Substitutions in a minibinder against FlgC

The target is the bacterial flagellar basal-body rod protein FlgC: MSIFKTINTSASGLTAQRMRLDVISDNIANVNTTRTEDGGPYRRKEAVLQSKEDDSFQRFLRNSMNKQKTHQPGVRVSHIDEDQSPFLEKYQPDHPDADENGIVQKPNVNIVTEMTNMISANRAYEANITSINTAKSMAMRSLEIGR

The starting design is an 83-residue minibinder: SQKELPEFMIELMPDVAVAEESELEAIVRKHPDKFKRNVDGLEELVWAFEEADIDAVEDPDERRIPKLIHKLLKKGVEEAKND

Here is the predicted structure of the unmutated complex.
């Protein structure tokens, strides 16, 4: 049933893009957080996305059972990474967290990049919503026809 | 942990993505309460945009939306403080 497969693929993508949005939101909320519970600046995080085609046996079964159609595997968040790039440094001698040389270590978050990533994640989120609504409408029409 | 501000930023993105600079005041006026409630966090974002070198982005097409967001937030903070 291709309608159910479309809904399942889009629902997994919706969850993945929502989690990506949540991680980006945390980065934005902490763009100026110079001191965390760990004692240093907030470190940028990233949701790493992965195709749900994770098992060669499951891929083999699909190929054996699927006579004709391209398979569109879902997407999931594999894990959350911390970005290991150096913290940003800024000369702000009046800042409470400035060191002996007047240097403040700031999060390795670039607000321009995070906004670009937010736009990308939001577009993917909306595309999954649209796909689910389309599949719902097609399912409703099929029930009316197949009476 | 300030989920209201990121959610508000997500809400703004569709309008900003298709906007001209002359339309930014109208966008601010669509959400007066949300700009006011979030004014302190939005001001911090404005400072972050000013510290980020948007002009260092090499592709002019990739600079357009960040520049519009920066101007929108500045207008929104300004109106929220003057109200």
């Amino acid at each position: 049933m291709s309608i159910f497969k479309t809904i399942n693929t889009s629902a997994s993508g919706l969850t993945a893009q929502r989690m990506r949005l949540d991680v980006i939101s945390d980065n934005i909320a902490n763009v100026n957080t110079t001191r965390t519970e760990d004692g240093g600046p907030y470190r940028r995080k990233e949701a790493v996305l992965q195709s749900k085609e994770d098992d060669s046996f499951q891929r083999f079964l699909r190929n054996s059972m699927n006579k004709q159609k391209t398979h569109q595997p879902g997407v999931r968040v594999s894990h959350i990474d911390e970005d290991q790039s150096p913290f940003l440094e800024k000369y702000q001698p009046d800042h409470p967290d400035a060191d002996e040389n007047g240097i403040v270590q700031k999060p390795n978050v670039n607000i321009v990049t995070e906004m670009t990533n937010m736009i990308s994640a939001n577009r993917a989120y909306e595309a999954n919503i649209t796909s689910i609504n389309t599949a719902k409408s097609m399912a409703m029409r099929s029930l009316e026809i197949g009476r | 942990s300030q989920k209201e501000l990121p959610e508000f930023m997500i809400e703004l993105m569709p309008d900003v993505a298709v906007a001209e600079e002359s339309e930014l005041e109208a966008i601010v006026r669509k959400h007066p309460d949300k700009f006011k409630r979030n004014v302190d966090g939005l001001e911090e974002l404005v400072w972050a945009f000013e510290e980020a070198d948007i002009d260092a982005v090499e592709d002019p097409d990739e600079r357009r939306i960040p520049k519009l967001i920066h101007k929108l937030l500045k207008k929104g903070v300004e109106e929220a403080k003057n109200d």

The site is mostly helical. Binder helix 1 lies against target Leu21, Ser25, Met115, Met118 and Ile119, helix 3 covers target Ile28, Val31 and Ile111, and helix 4 meets target Val112, Met115 and Ile119. Charged target residues nearby include Arg18, Asp22 and Lys90. All structures and binding changes here are computed, and none is confirmed by measurement. Each mutant is compared with its parent, the best binder so far.

1. Problem: Does changing leucine 45 to methionine reduce binding? Solution: Yes, predicted binding falls, and the parent stays. Leu45, in binder helix 3, rests against target Ile28 and Ile111. The mutant cannot be placed reliably, so its contacts are unknown, but flexible methionine may fit this patch less snugly than a branched side chain.

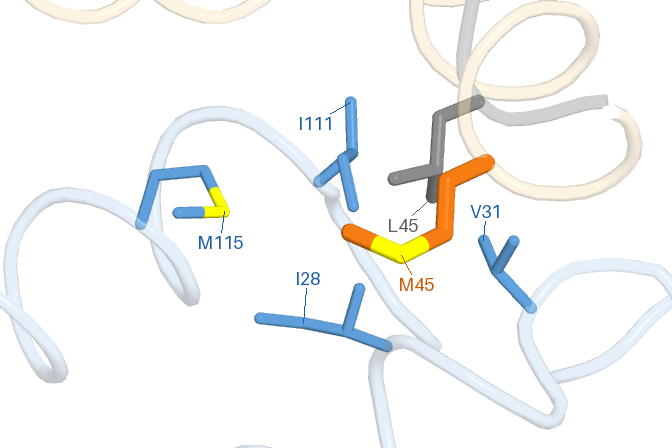
Leucine 45 (gray) to methionine (orange), with target Ile28, Val31, Ile111 and Met115 in blue. In every panel, a dashed line is a polar contact in that particular model; the text goes by what most predictions agree on, which may be fewer bonds.

2. Problem: Rank glutamate 7 to arginine against the parent: which binds more strongly? Solution: Neither; they are predicted to be about equivalent, so the parent stays. Glu7, in binder helix 1, forms a salt bridge with target Arg18 but also sits near target Asp22. Reversing the charge might trade one attraction and repulsion for another, though the mutant's pose is uncertain.

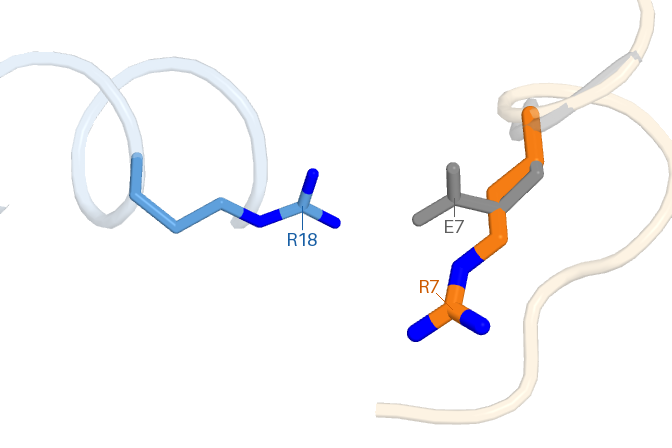
Glutamate 7 to arginine, with target Arg18.

3. Problem: What is leucine 45 to isoleucine likely to do to binding? Solution: It is predicted to enhance it greatly, and this mutant becomes the parent. Ile45 still touches target Ile28 and Ile111. Elsewhere, binder Leu5 and Pro6 gain contact with target Ala29, and binder Ile10 with target Ser25. Branching nearer the backbone may seat helix 3 in a way that lets helix 1 settle closer.

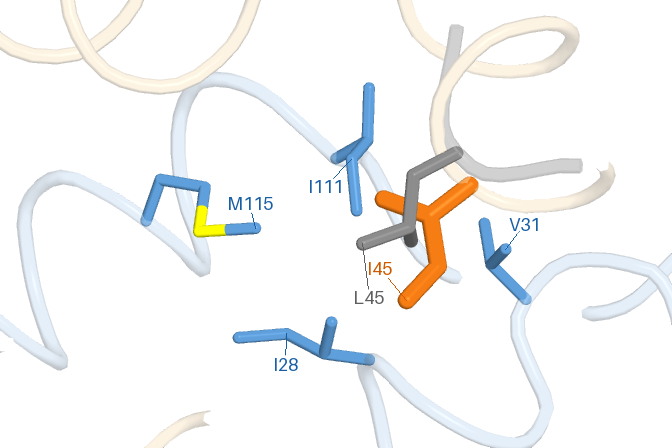
Leucine 45 to isoleucine, with target Ile28, Val31, Ile111 and Met115.

4. Problem: Does methionine 9 to glutamine reduce binding? Solution: Yes, predicted binding drops sharply, so methionine stays. In helix 1, binder Met9 nestles against target Ile28, Met115 and Met118. Glutamine is similar in length, but its polar amide probably suits these greasy neighbours poorly. No dependable pose is available to check this.

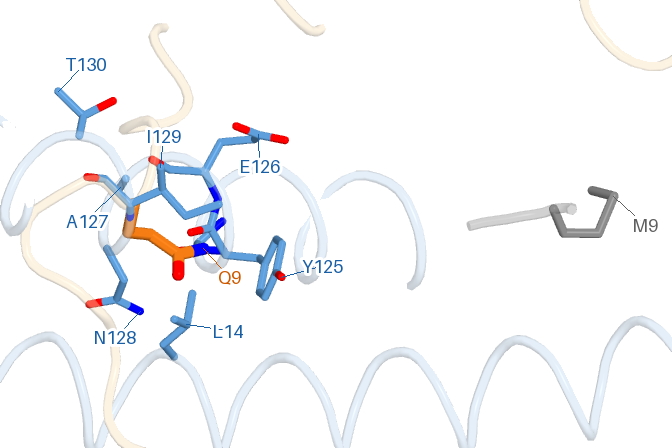
Methionine 9 to glutamine, laid onto the parent's pose, with target Leu14 and Ala124 through Thr130.

5. Problem: Which binds more strongly, the tryptophan 47 to leucine mutant or the parent? Solution: Their computed binding is similar, and tryptophan stays. Either side chain on helix 3 only grazes target Asn32, suggesting that the large ring adds little to the interface.

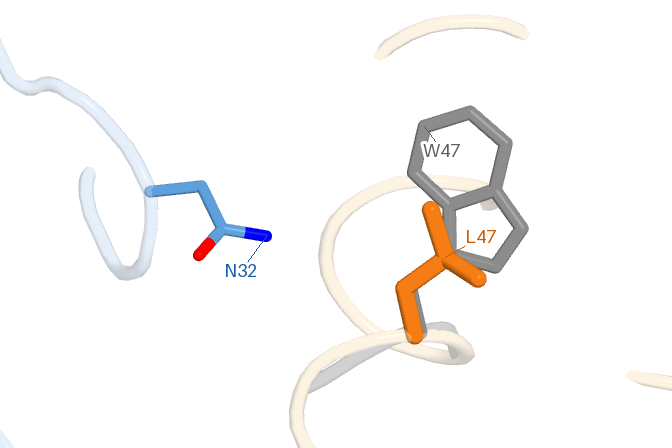
Tryptophan 47 to leucine, with target Asn32.

6. Problem: What is glutamate 44 to serine likely to do? Solution: Little change in binding is expected, and the parent stays. Both residues hydrogen-bond to target Asn32 through the backbone. Serine adds another hydrogen bond from helix 3 to that residue, which may merely replace one with water.

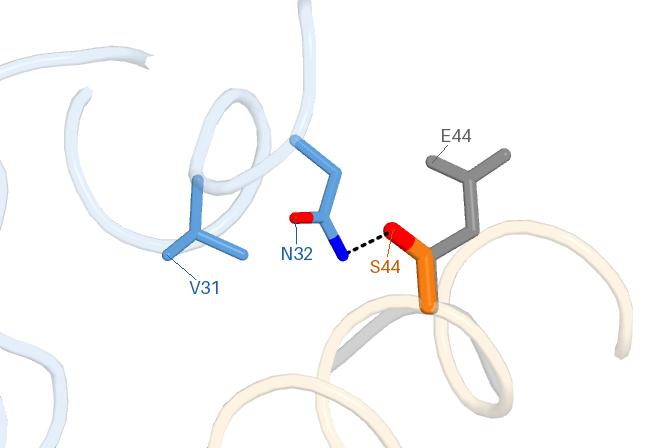
Glutamate 44 to serine, with target Val31 and Asn32.

7. Problem: Does isoleucine 45 to arginine reduce binding? Solution: Yes, the predicted loss is large, so isoleucine stays. The mutant's placement is unresolved, but a long, charged side chain is probably hard to accommodate where binder Ile45 meets target Ile28 and Ile111.

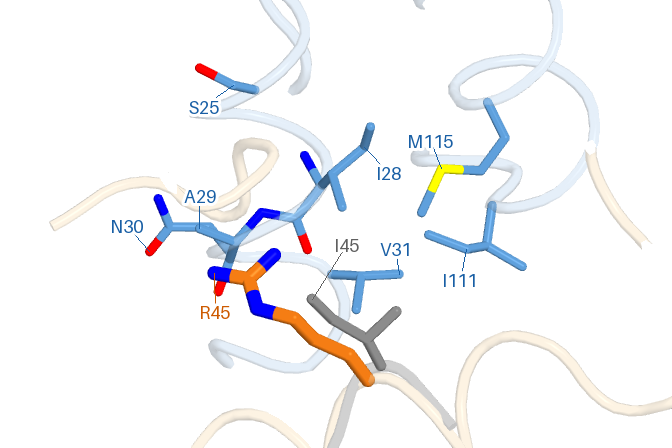
Isoleucine 45 to arginine, laid onto the parent's pose, with target residues including Ile28, Val31, Ile111 and Met115.

8. Problem: How does proline 66 to isoleucine rank against the parent? Solution: The mutant is predicted to bind far more strongly and becomes the parent. In helix 4, Pro66 touches target Val112, whereas Ile66 reaches target Met115 and Ile119. Binder Asp61 gains a salt bridge with target Arg123, and binder Pro6 meets target Asp26. Meanwhile, binder Met9 eases away from target Met115 and Met118, and binder Ile45 from target Ile111. Isoleucine may cover the hydrophobic surface better, and replacing proline may also make the helix more regular.

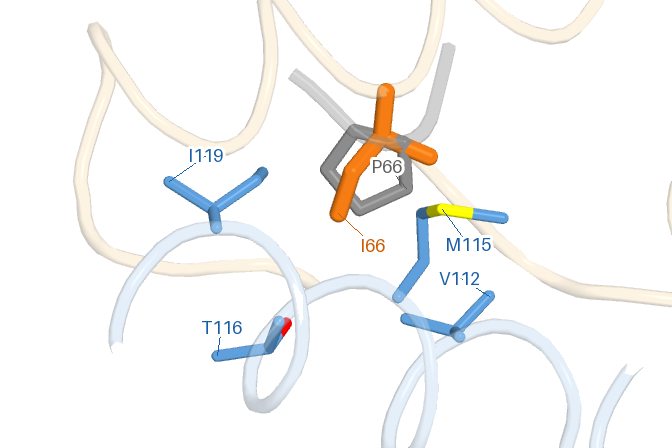
Proline 66 to isoleucine, with target Val112, Met115, Thr116 and Ile119.

9. Problem: What is isoleucine 66 to tyrosine likely to do to binding? Solution: It is expected to diminish it severely, so isoleucine stays. Tyrosine's hydroxyl-bearing ring may be too bulky for the space beside target Met115 and Ile119, although the mutant has no trustworthy pose to show a clash.

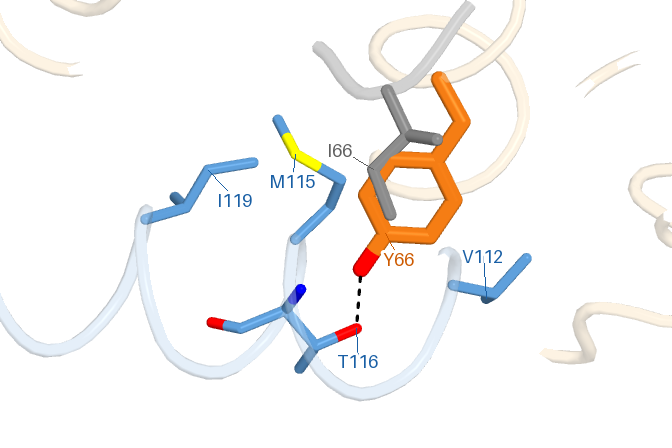
Isoleucine 66 to tyrosine, with target Val112, Met115, Thr116 and Ile119.

10. Problem: Does tryptophan 47 to glutamate reduce binding? Solution: No, predicted binding holds, and the parent stays. Binder Trp47 has no lasting target contact in this parent, and glutamate only brushes target Asn32. As with leucine, the position seems too peripheral to matter much.

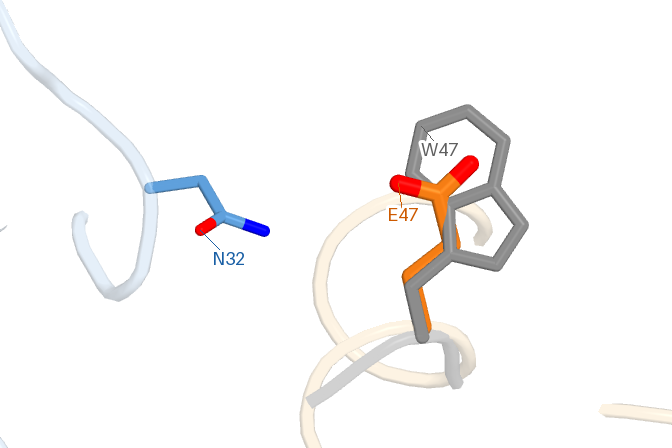
Tryptophan 47 to glutamate, with target Asn32.

11. Problem: Rank methionine 9 to leucine against the parent: which binds more strongly? Solution: Neither leads in the prediction, so methionine stays. Binder Met9 now only skims target Ile28, Met115 and Met118, while leucine sits against Ile28. Unlike glutamine, leucine keeps the position hydrophobic, which may explain the tolerance, though the two mutants have different parents.

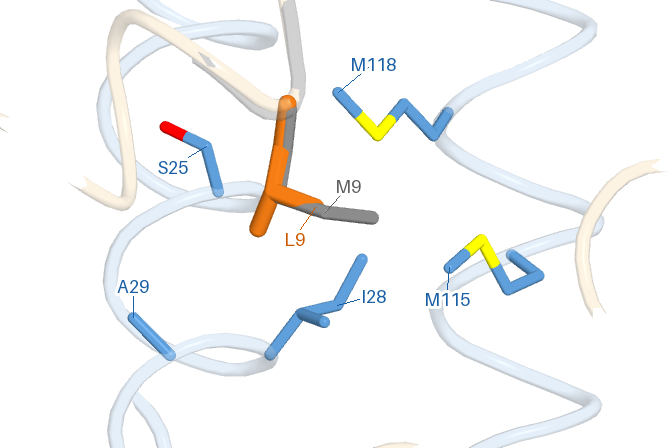
Methionine 9 to leucine, with target Ser25, Ile28, Ala29, Met115 and Met118.

12. Problem: What is isoleucine 45 to valine likely to do? Solution: Computed binding hardly moves, and isoleucine stays. Both residues contact target Ile28. Valine is smaller but also branches at the beta carbon, suggesting that this shape, absent from leucine, methionine and arginine, matters more than the extra carbon.

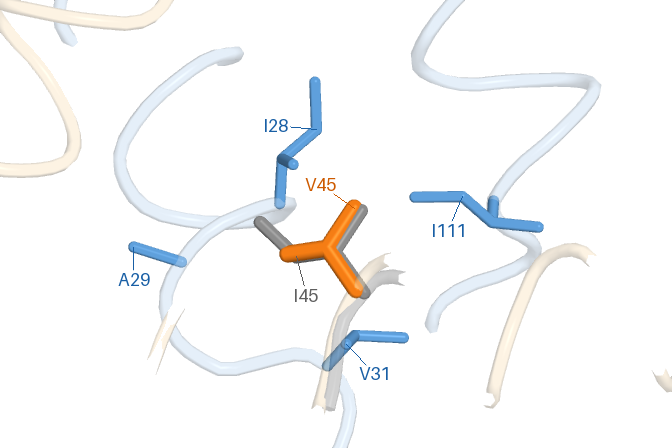
Isoleucine 45 to valine, with target Ile28, Ala29, Val31 and Ile111.

13. Problem: Does isoleucine 65 to arginine reduce binding? Solution: No, modelled binding holds, and the parent stays. Arginine keeps this helix 4 position against target Ile119, presumably through its hydrocarbon stem. Binder Ile45 regains target Ile111 and binder Ile69 reaches target Ile119, but binder Ile66 loses Ile119 and binder Asp61 loses its bridge to target Arg123. These changes may cancel.

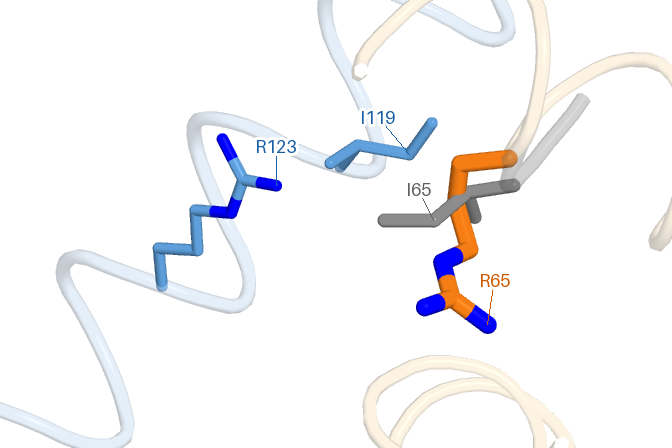
Isoleucine 65 to arginine, with target Ile119 and Arg123.

14. Problem: Which binds more strongly, the alanine 48 to glutamine mutant or the parent? Solution: The parent is predicted to bind far more strongly and is kept. Either residue on helix 3 touches target Val31 and Ile111. In the mutant, binder Met9 gains target Met115, but binder Pro6, Ile10 and Met13 lose target Asp26, Arg18 and Asn122, respectively. The larger side chain may act as a wedge that shifts helix 1.

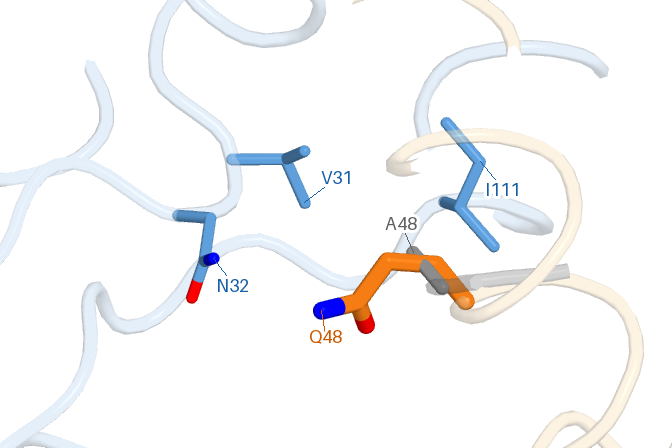
Alanine 48 to glutamine, with target Val31, Asn32 and Ile111.

15. Problem: What is methionine 13 to tryptophan likely to do to binding? Solution: Almost nothing, by prediction, so methionine stays. On helix 1, tryptophan keeps contact with target Ile119 and Asn122 but gives up Met118, and binder Glu7 loses its salt bridge with target Arg18. The contacts do not explain why these losses are tolerated.

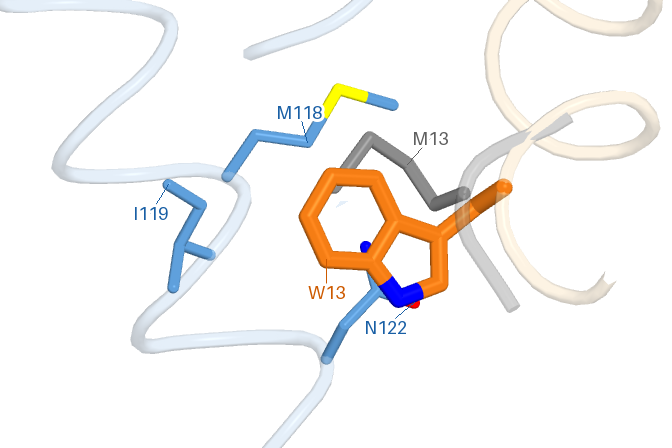
Methionine 13 to tryptophan, with target Met118, Ile119 and Asn122.

16. Problem: Does glutamate 51 to aspartate reduce binding? Solution: No, it is expected to hold, and the parent stays. The shorter acid preserves the salt bridge from helix 3 to target Lys90, so either length appears sufficient.

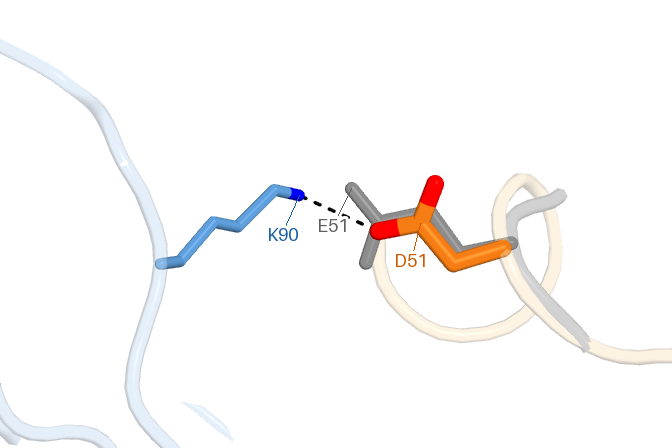
Glutamate 51 to aspartate, with target Lys90.

The best design carries leucine 45 to isoleucine and proline 66 to isoleucine. It has a confidently modelled interface and is predicted to bind far more strongly than the starting design.

Its sequence is: SQKELPEFMIELMPDVAVAEESELEAIVRKHPDKFKRNVDGLEEIVWAFEEADIDAVEDPDERRIIKLIHKLLKKGVEEAKND

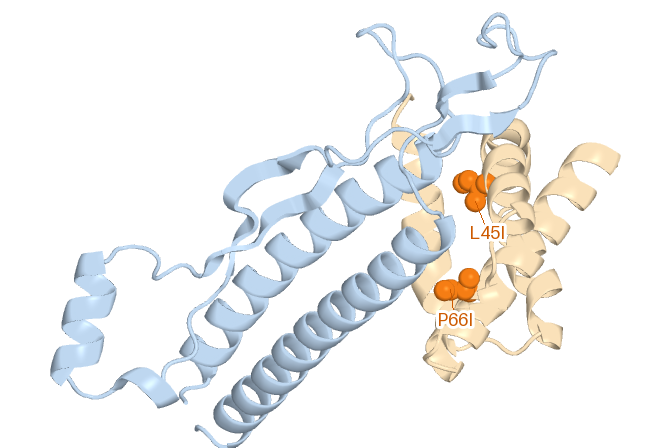
The whole final complex, with FlgC pale blue, the binder pale orange, and binder Ile45 and Ile66 as orange spheres.

Against FlgC, the predictions favor compact hydrophobic side chains of a particular shape: isoleucine or valine at binder position 45 against target Ile28, isoleucine at 66 against target Met115 and Ile119, and a small alanine at 48 against target Val31 and Ile111. Methionine or leucine suits binder position 9. Binder Ile10, Phe49 and Ile69 extend the modelled hydrophobic contact, though no mutant tests them.

Around this core, binder Lys3, Glu7, Glu51 and Asp61 form modelled salt bridges with target Asp26, Arg18, Lys90 and Arg123, respectively. Binder positions 7, 13, 44, 47, 51 and 65 accept the substitutions tried without a clear predicted gain. What the predictions disfavor is extra length, bulk or polarity at the hydrophobic positions that seem least forgiving: methionine or arginine at 45, tyrosine at 66, and glutamine at 9 or 48.